A glutamate in a short loop, flanked by a glutamine and a nearby tyrosine, marks the site on cytochrome c from Nitrospira sp. against which this 88-residue helical minibinder is modelled. Every structure and outcome described here is computed rather than measured.

Target sequence: MKVGEEQWQLQECYNCHKLRGEGGKKRGPELDNIGTLLTVDEIQEKISNPKSFMAEGYEKEWQKGTMPNKFKDLMDPKEMQALAAWLGTFKNASVNTPKPIKKN

Starting binder: SREQRRLQRRERRLARAFLRSASPAKKRAVMRRIKRAVREAEDPEEKAVKIVAYNLLVRGSTRSYGWANLSPSLLRALEAFIHRIINQ

Backbone model:
Amino acid sequence: MKVGEEQWQLQECYNCHKLRGEGGKKRGPELDNIGTLLTVDEIQEKISNPKSFMAEGYEKEWQKGTMPNKFKDLMDPKEMQALAAWLGTFKNASVNTPKPIKKN
Amino acid sequence: SREQRRLQRRERRLARAFLRSASPAKKRAVMRRIKRAVREAEDPEEKAVKIVAYNLLVRGSTRSYGWANLSPSLLRALEAFIHRIINQ
Repeated sequence: MKVGEEQWQLQECYNCHKLRGEGGKKRGPELDNIGTLLTVDEIQEKISNPKSFMAEGYEKEWQKGTMPNKFKDLMDPKEMQALAAWLGTFKNASVNTPKPIKKN
Repeated sequence: SREQRRLQRRERRLARAFLRSASPAKKRAVMRRIKRAVREAEDPEEKAVKIVAYNLLVRGSTRSYGWANLSPSLLRALEAFIHRIINQ
């Protein structure tokens, strides 16, 4: 958990994602309920391969590649897994985290 | 503030110069040193300063929300840390 939250700060995820009332959600979805919507493995896949699926309401950002495809160069596999696991603990159903849209 | 903005300009210049001139091996070493320093920081403000250093020196980001909100005293600590980390 400490490593995962650390990566959230190091990679500046809050610039595009709102979490616990902090950050912006204009360029990327709010994530407070993401642990209910995705497994840890699915979160990790999105971070490592941002084009793998999109969030409802963020089709334009997905098409443009707004979430960088560089995190594989900035995090080793253990760090990336720790970030995904930390995000997977966020299950605040009071927040309308946009649903993932997996084509097909 | 004026002092905050002056310190930020100096830090931006230091970071840009490092990114232009440092070898790939030096960049990787700096990345590892900063990540270790962040993990070992016991104080939240100390940790915040080191995270900003990562964003400046590794990601090349000058749009960090954390950087924009550091007080002058924390910006001075950041500059001291930048000098230490890039000169090792």

That glutamate, target E12, initially meets binder N55, R59, S61 and S64. From binder helix 3, I51 and Y54 cover target Q9, L10 and Q11. Binder R39 and K47 form salt bridges with target E6, while binder K35 reaches target E79 and the backbone of L74.

## Variant 1

With R28A+N55Q+H83R, computed binding goes up sharply. In helix 3, N55 only rests against target E12, whereas the longer glutamine adds hydrogen bonds to target Y14 and the backbone of Q9. Positions 28 and 83 make no steady contact, so the extra reach is a plausible cause, although it is not isolated. The variant becomes the current lead.

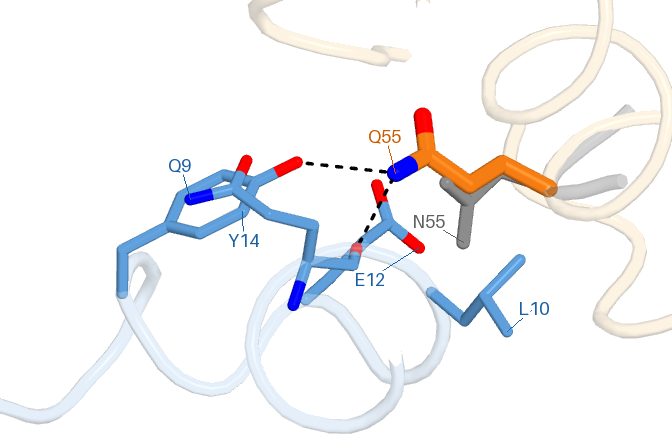
N55Q is shown with the old side chain in gray, the new in orange, and target Q9, L10, E12 and Y14 in blue. Only one of the repeated predictions is pictured each time, with dashes for its possible hydrogen bonds; the discussion ignores those that don't recur across predictions.

## Variant 2

K47R+I51F+R59A is strongly disfavored by the calculation and is dropped. All three edits alter contacts of helix 3, and no reliable pose emerges. Alanine cannot reproduce the bonds from R59 to target Q11 and E12, phenylalanine may crowd target Q9 and L10, and arginine may shift the salt bridge to target E6. Their effects cannot be separated.

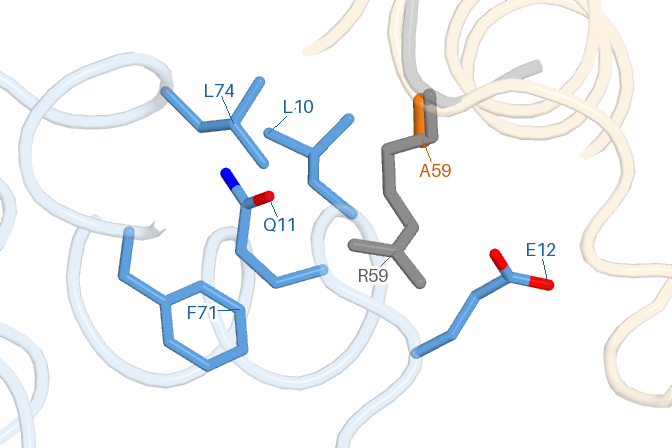
R59A is laid onto the earlier design's pose, beside target L10, Q11, E12, F71 and L74.

## Variant 3

Under M31R+Y65R+R84E the modelled interface deteriorates severely, so the current lead stands. Beforehand, binder M31 grazes target D73 and L74, binder Y65 grazes target Y14, and R84 has no steady partner. The variant cannot be placed with confidence, and such faint contacts do little to explain why.

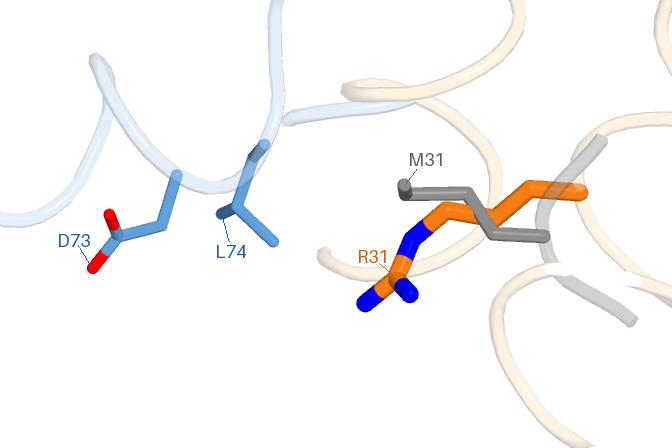
M31R is superimposed on the earlier pose, near target D73 and L74.

## Variant 4

Computed binding goes down steeply with Y54R+S61T, and neither edit is kept. In the current lead, Y54 lies against target L10 and Q11 and hydrogen-bonds to Q11 and the L74 backbone, while the binder's loop residue S61 bonds to target E12. The variant has no dependable pose. A charged, flexible arginine probably covers a leucine poorly, though threonine's added methyl may also interfere.

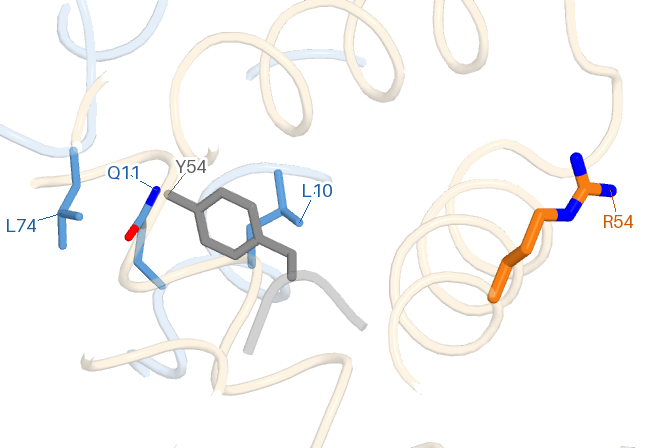
Y54R is placed on the earlier pose, with target L10, Q11 and L74.

## Variant 5

The modelled interface improves with R59L+W67R, and both edits are carried forward. In helix 3, L59 gives up arginine's salt bridge to target E12 and its bond to the Q11 backbone, but still touches both residues and adds nonpolar contact with target L74. In helix 4, R67 meets target Y14 and pairs with E22, where tryptophan had no steady partner. Either gain may outweigh the apparent costs: binder Y54 loses its bond to target L74, and binder R63 approaches the like-charged target R27.

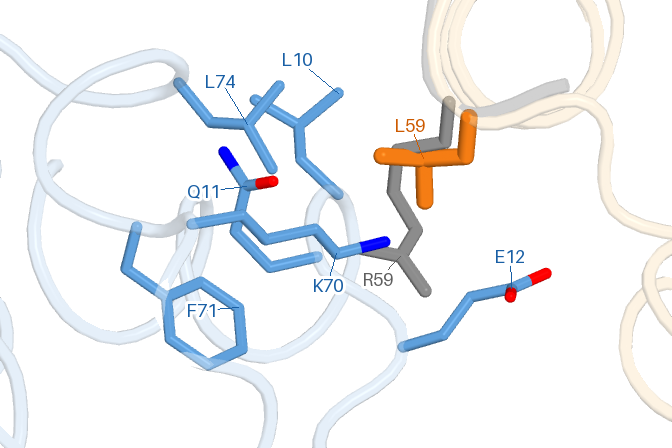
R59L appears among target L10, Q11, E12, K70, F71 and L74.

## Variant 6

Q4E+L56G is favored by the calculation and joins the current lead. Neither position, in helices 1 and 3 respectively, steadily touches the target before or after. A potentially repulsive approach between binder K47 and target K2 disappears, but the edited residues' own contacts offer no explanation.

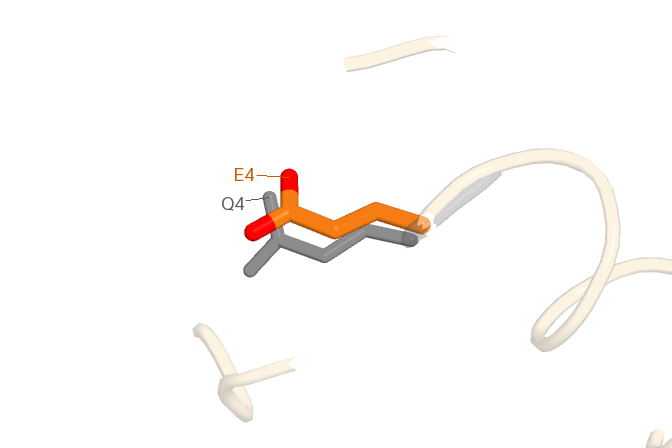
Q4E is shown with no target residue close enough to draw.

## Variant 7

L59T+S61N sends computed binding far down and is discarded. T59 forms a hydrogen bond to target E12 but loses leucine's packing against target Q11, E12 and L74. N61 retains serine's bond to target E12 and also leans on it. Extra polar contact with the glutamate seems a poor exchange for nonpolar coverage.

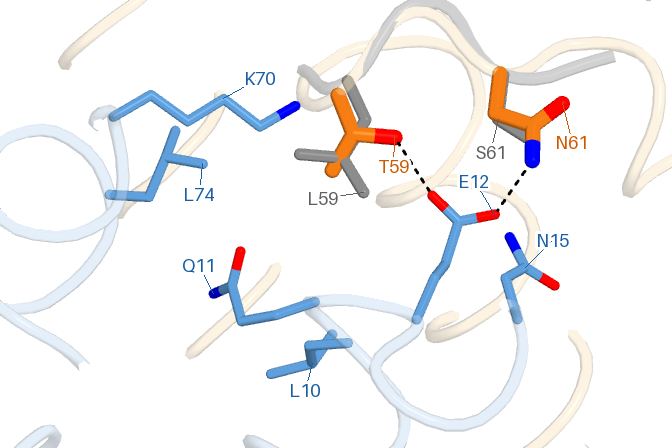
L59T+S61N is drawn with target L10, Q11, E12, N15, K70 and L74.

## Variant 8

The calculation strongly disfavors Q55K+R63Y, leaving the current lead in place. K55 still reaches target E12 and Y14 but lacks glutamine's bond to the Q9 backbone, and binder I51 also loses contact with target Q9. In helix 4, position 63 gives up only a marginal touch on target N15. A loosening of helix 3 around target Q9 may account for part of the loss.

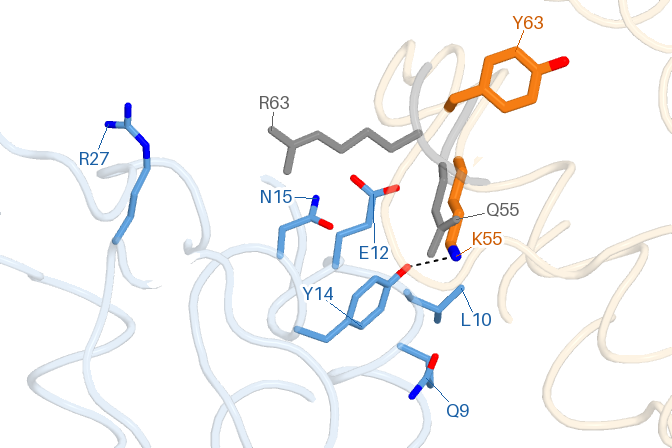
Q55K+R63Y is shown alongside target Q9, L10, E12, Y14, N15 and R27.

## Variant 9

Computed binding goes up with the single edit E42K, which is retained. This binder loop position has no steady target contact in either form, so direct contacts do not explain the gain. The charge reversal may suit the acidic site at longer range.

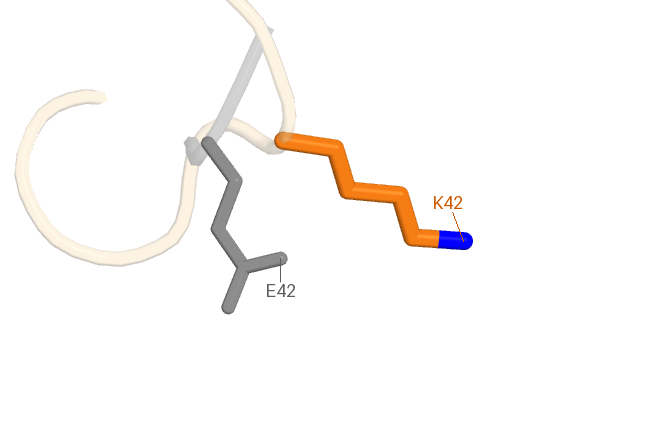
E42K is pictured without target residues, none being near enough.

## Variant 10

With K35V+R39Y+K47N, the modelled interface deteriorates greatly, and the edits are set aside. They remove the positive charges on helices 2 and 3 that pair with target E79 and E6, and valine cannot replace lysine's bond to the backbone of target L74. No trustworthy pose remains, suggesting that these residues collectively help orient the binder.

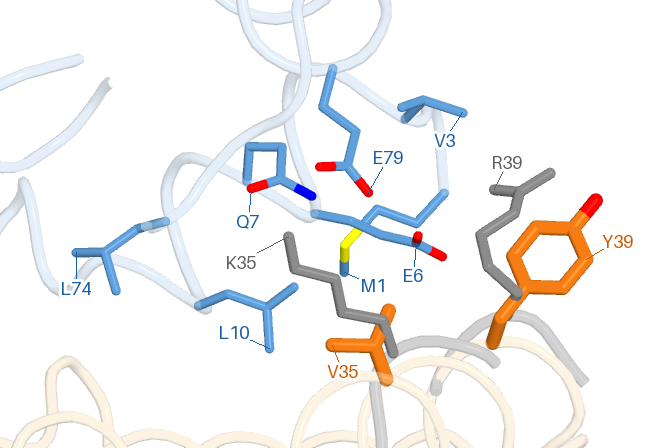
K35V+R39Y is laid onto the earlier pose, with target M1, V3, E6, Q7, L10, L74 and E79.

## Variant 11

R33A+Y65R is heavily disfavored by the calculation and is not adopted. Neither original residue has a steady partner in the current lead. R65 now lies against target Y14 and bonds to its backbone, and binder S64 gains a bond to target E12. These added contacts leave the decline unexplained.

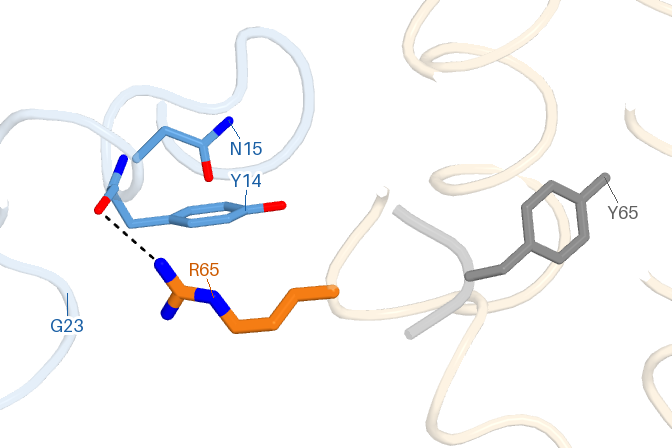
Y65R is shown with the old binder laid onto the new pose, near target Y14, N15 and G23.

## Variant 12

Computed binding goes down markedly for I51L+Y54W, so the current lead is unchanged. L51 covers target Q9 and L10 as isoleucine does. W54 stays on target L10 and bonds to its backbone, but abandons Q11. Binder Q55, L59 and S61 also lose interactions with target Q9, Q11 and E12 respectively, as though the larger ring, or the altered branching at 51, displaces the neighboring side chains.

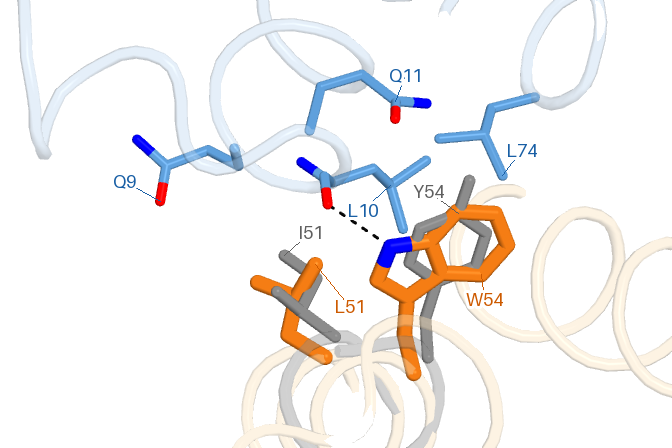
I51L+Y54W faces target Q9, L10, Q11 and L74.

## Variant 13

The modelled interface deteriorates sharply under E11Q+R39S+L59R, which is dropped. Binder position 11 has no steady contact. S39 loses the salt bridge to target E6 and merely brushes K2. R59 recovers its bonds to target Q11 and E12 but surrenders contact with L74. The restored polar bonds apparently cannot offset these losses.

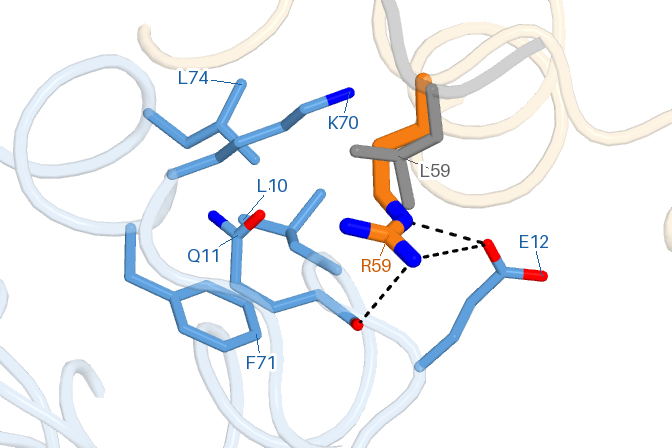
L59R is drawn among target L10, Q11, E12, K70, F71 and L74.

## Variant 14

M31R+R84S brings computed binding down substantially and is not kept. In helix 2, R31 touches target L74 as methionine does, but binder L59 loses its hold on that residue. Position 84 stays without a steady partner. A charge at 31 may disturb this small hydrophobic cluster, which would also fit variant 3, although M31R is never tested alone.

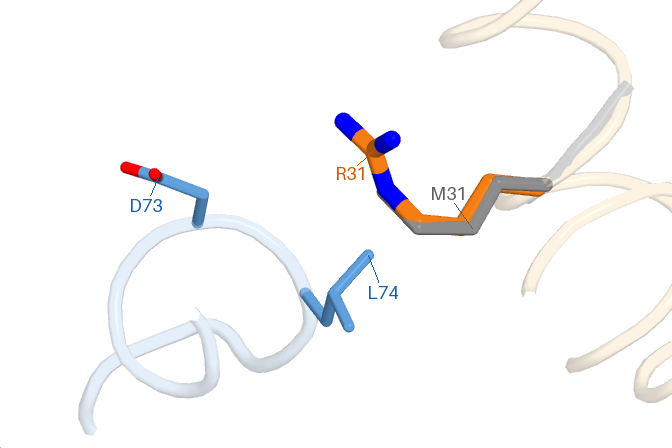
M31R is seen beside target D73 and L74.

## Variant 15

K35R+Y54L is disfavored by a wide margin in the calculation, and the current lead stays. No pose is predicted with confidence. Leucine lacks the ring and hydroxyl with which Y54 engages target L10 and Q11. Arginine preserves the charge of K35 but may fit less well between target E79 and the L74 backbone.

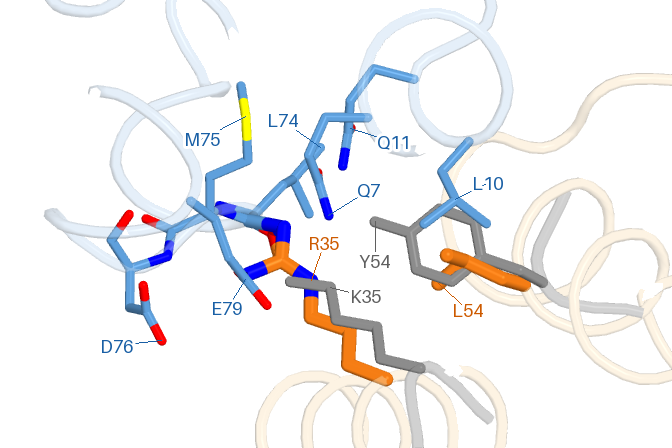
K35R+Y54L appears with target Q7, L10, Q11, L74, M75, D76 and E79.

## Variant 16

For Q55T+R67D, computed binding goes down a long way, and both edits are discarded. T55 still rests on target E12 but seems too short for glutamine's bonds to target Q9 and Y14. By this stage binder R67 has no steady contact, nor does its replacement, though an added negative charge could be unwelcome near an acidic site.

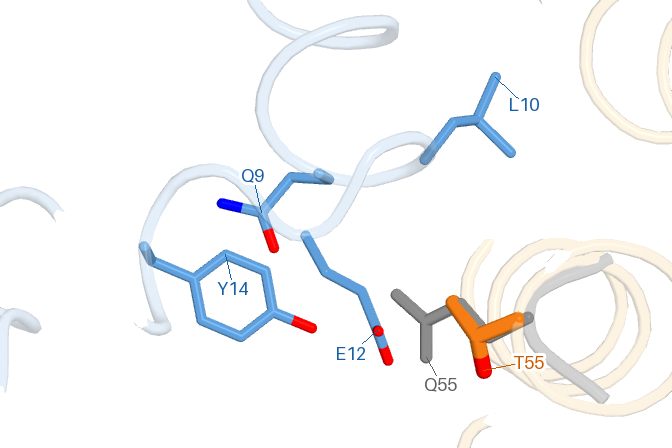
Q55T is shown with target Q9, L10, E12 and Y14.

## Variant 17

With L59I+R67N the modelled interface deteriorates considerably, leaving the current lead intact. Isoleucine, branched closer to the backbone than leucine, keeps target Q11 and E12 but misses L74. Position 67 has no steady contact either way. The missing nonpolar contact is a plausible cause, but the lost charge at 67 may contribute.

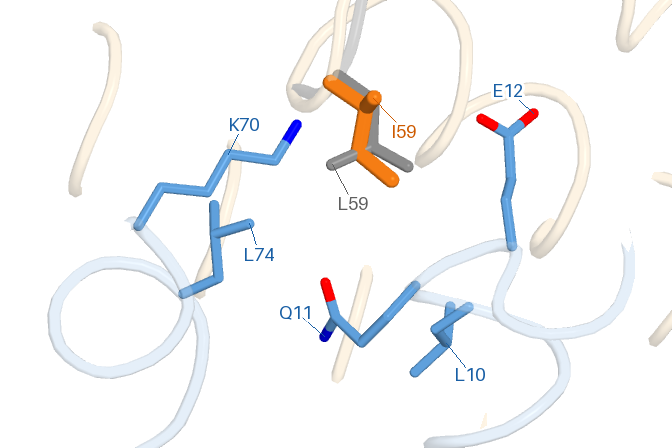
L59I is pictured near target L10, Q11, E12, K70 and L74.

## Variant 18

R63Y alone is disfavored by the calculation and is not carried forward. The helix 4 arginine has no steady partner and tyrosine only skims target E12, so the contacts give no clear reason. The decline is smaller than in variant 8, hinting that Q55K carries its own cost there, although the current lead has since changed.

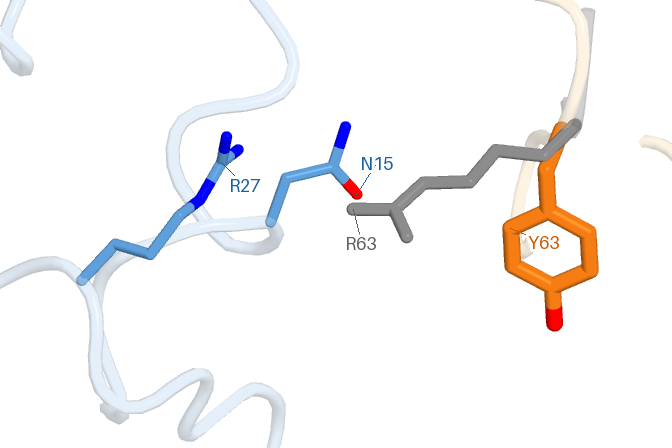
R63Y is drawn with target N15 and R27.

## The final design

The best design is variant 9, which carries Q4E+R28A+E42K+N55Q+L56G+R59L+W67R+H83R. Its computed binding is far above that of the start, and its interface is confidently predicted.

Final binder: SREERRLQRRERRLARAFLRSASPAKKAAVMRRIKRAVREAKDPEEKAVKIVAYQGLVLGSTRSYGRANLSPSLLRALEAFIRRIINQ

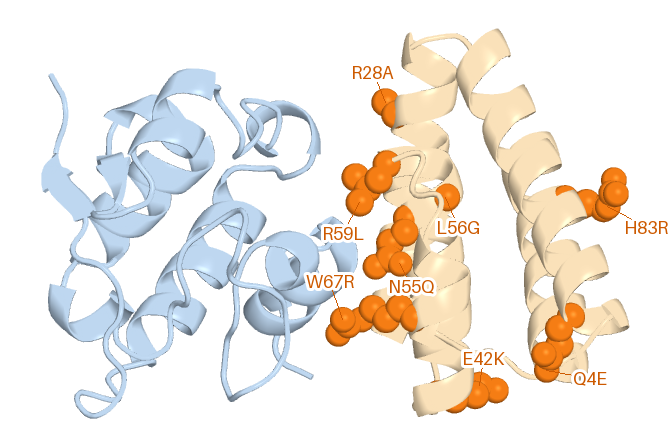
The final complex shows the target in pale blue and the binder in pale orange, with side chains that differ from the start as orange spheres.

The predictions favor an interface carried by binder helix 3. They prefer an aliphatic residue at 51 over target Q9 and L10, tyrosine at 54 against target L10 and Q11, and glutamine at 55 spanning target Y14 and the Q9 backbone. Leucine at 59 and methionine at 31 supply nonpolar cover for target L74, while a small serine at 61 bonds to target E12. Around target E6 and E79, the favored design keeps positive side chains at 35, 39 and 47, with binder V38 resting on E6.

The calculations disfavor variants that strip those charges, replace binder Y54 or Q55, put arginine at 31 or 65, or separate position 59 from target L74. Most of these preferences are inferred from combined edits. Positions without steady contacts also matter, with lysine favored over glutamate at 42 and arginine over tyrosine at 63. Additional hydrogen bonds or salt bridges do not reliably raise predicted binding, particularly when they come at the expense of nonpolar packing.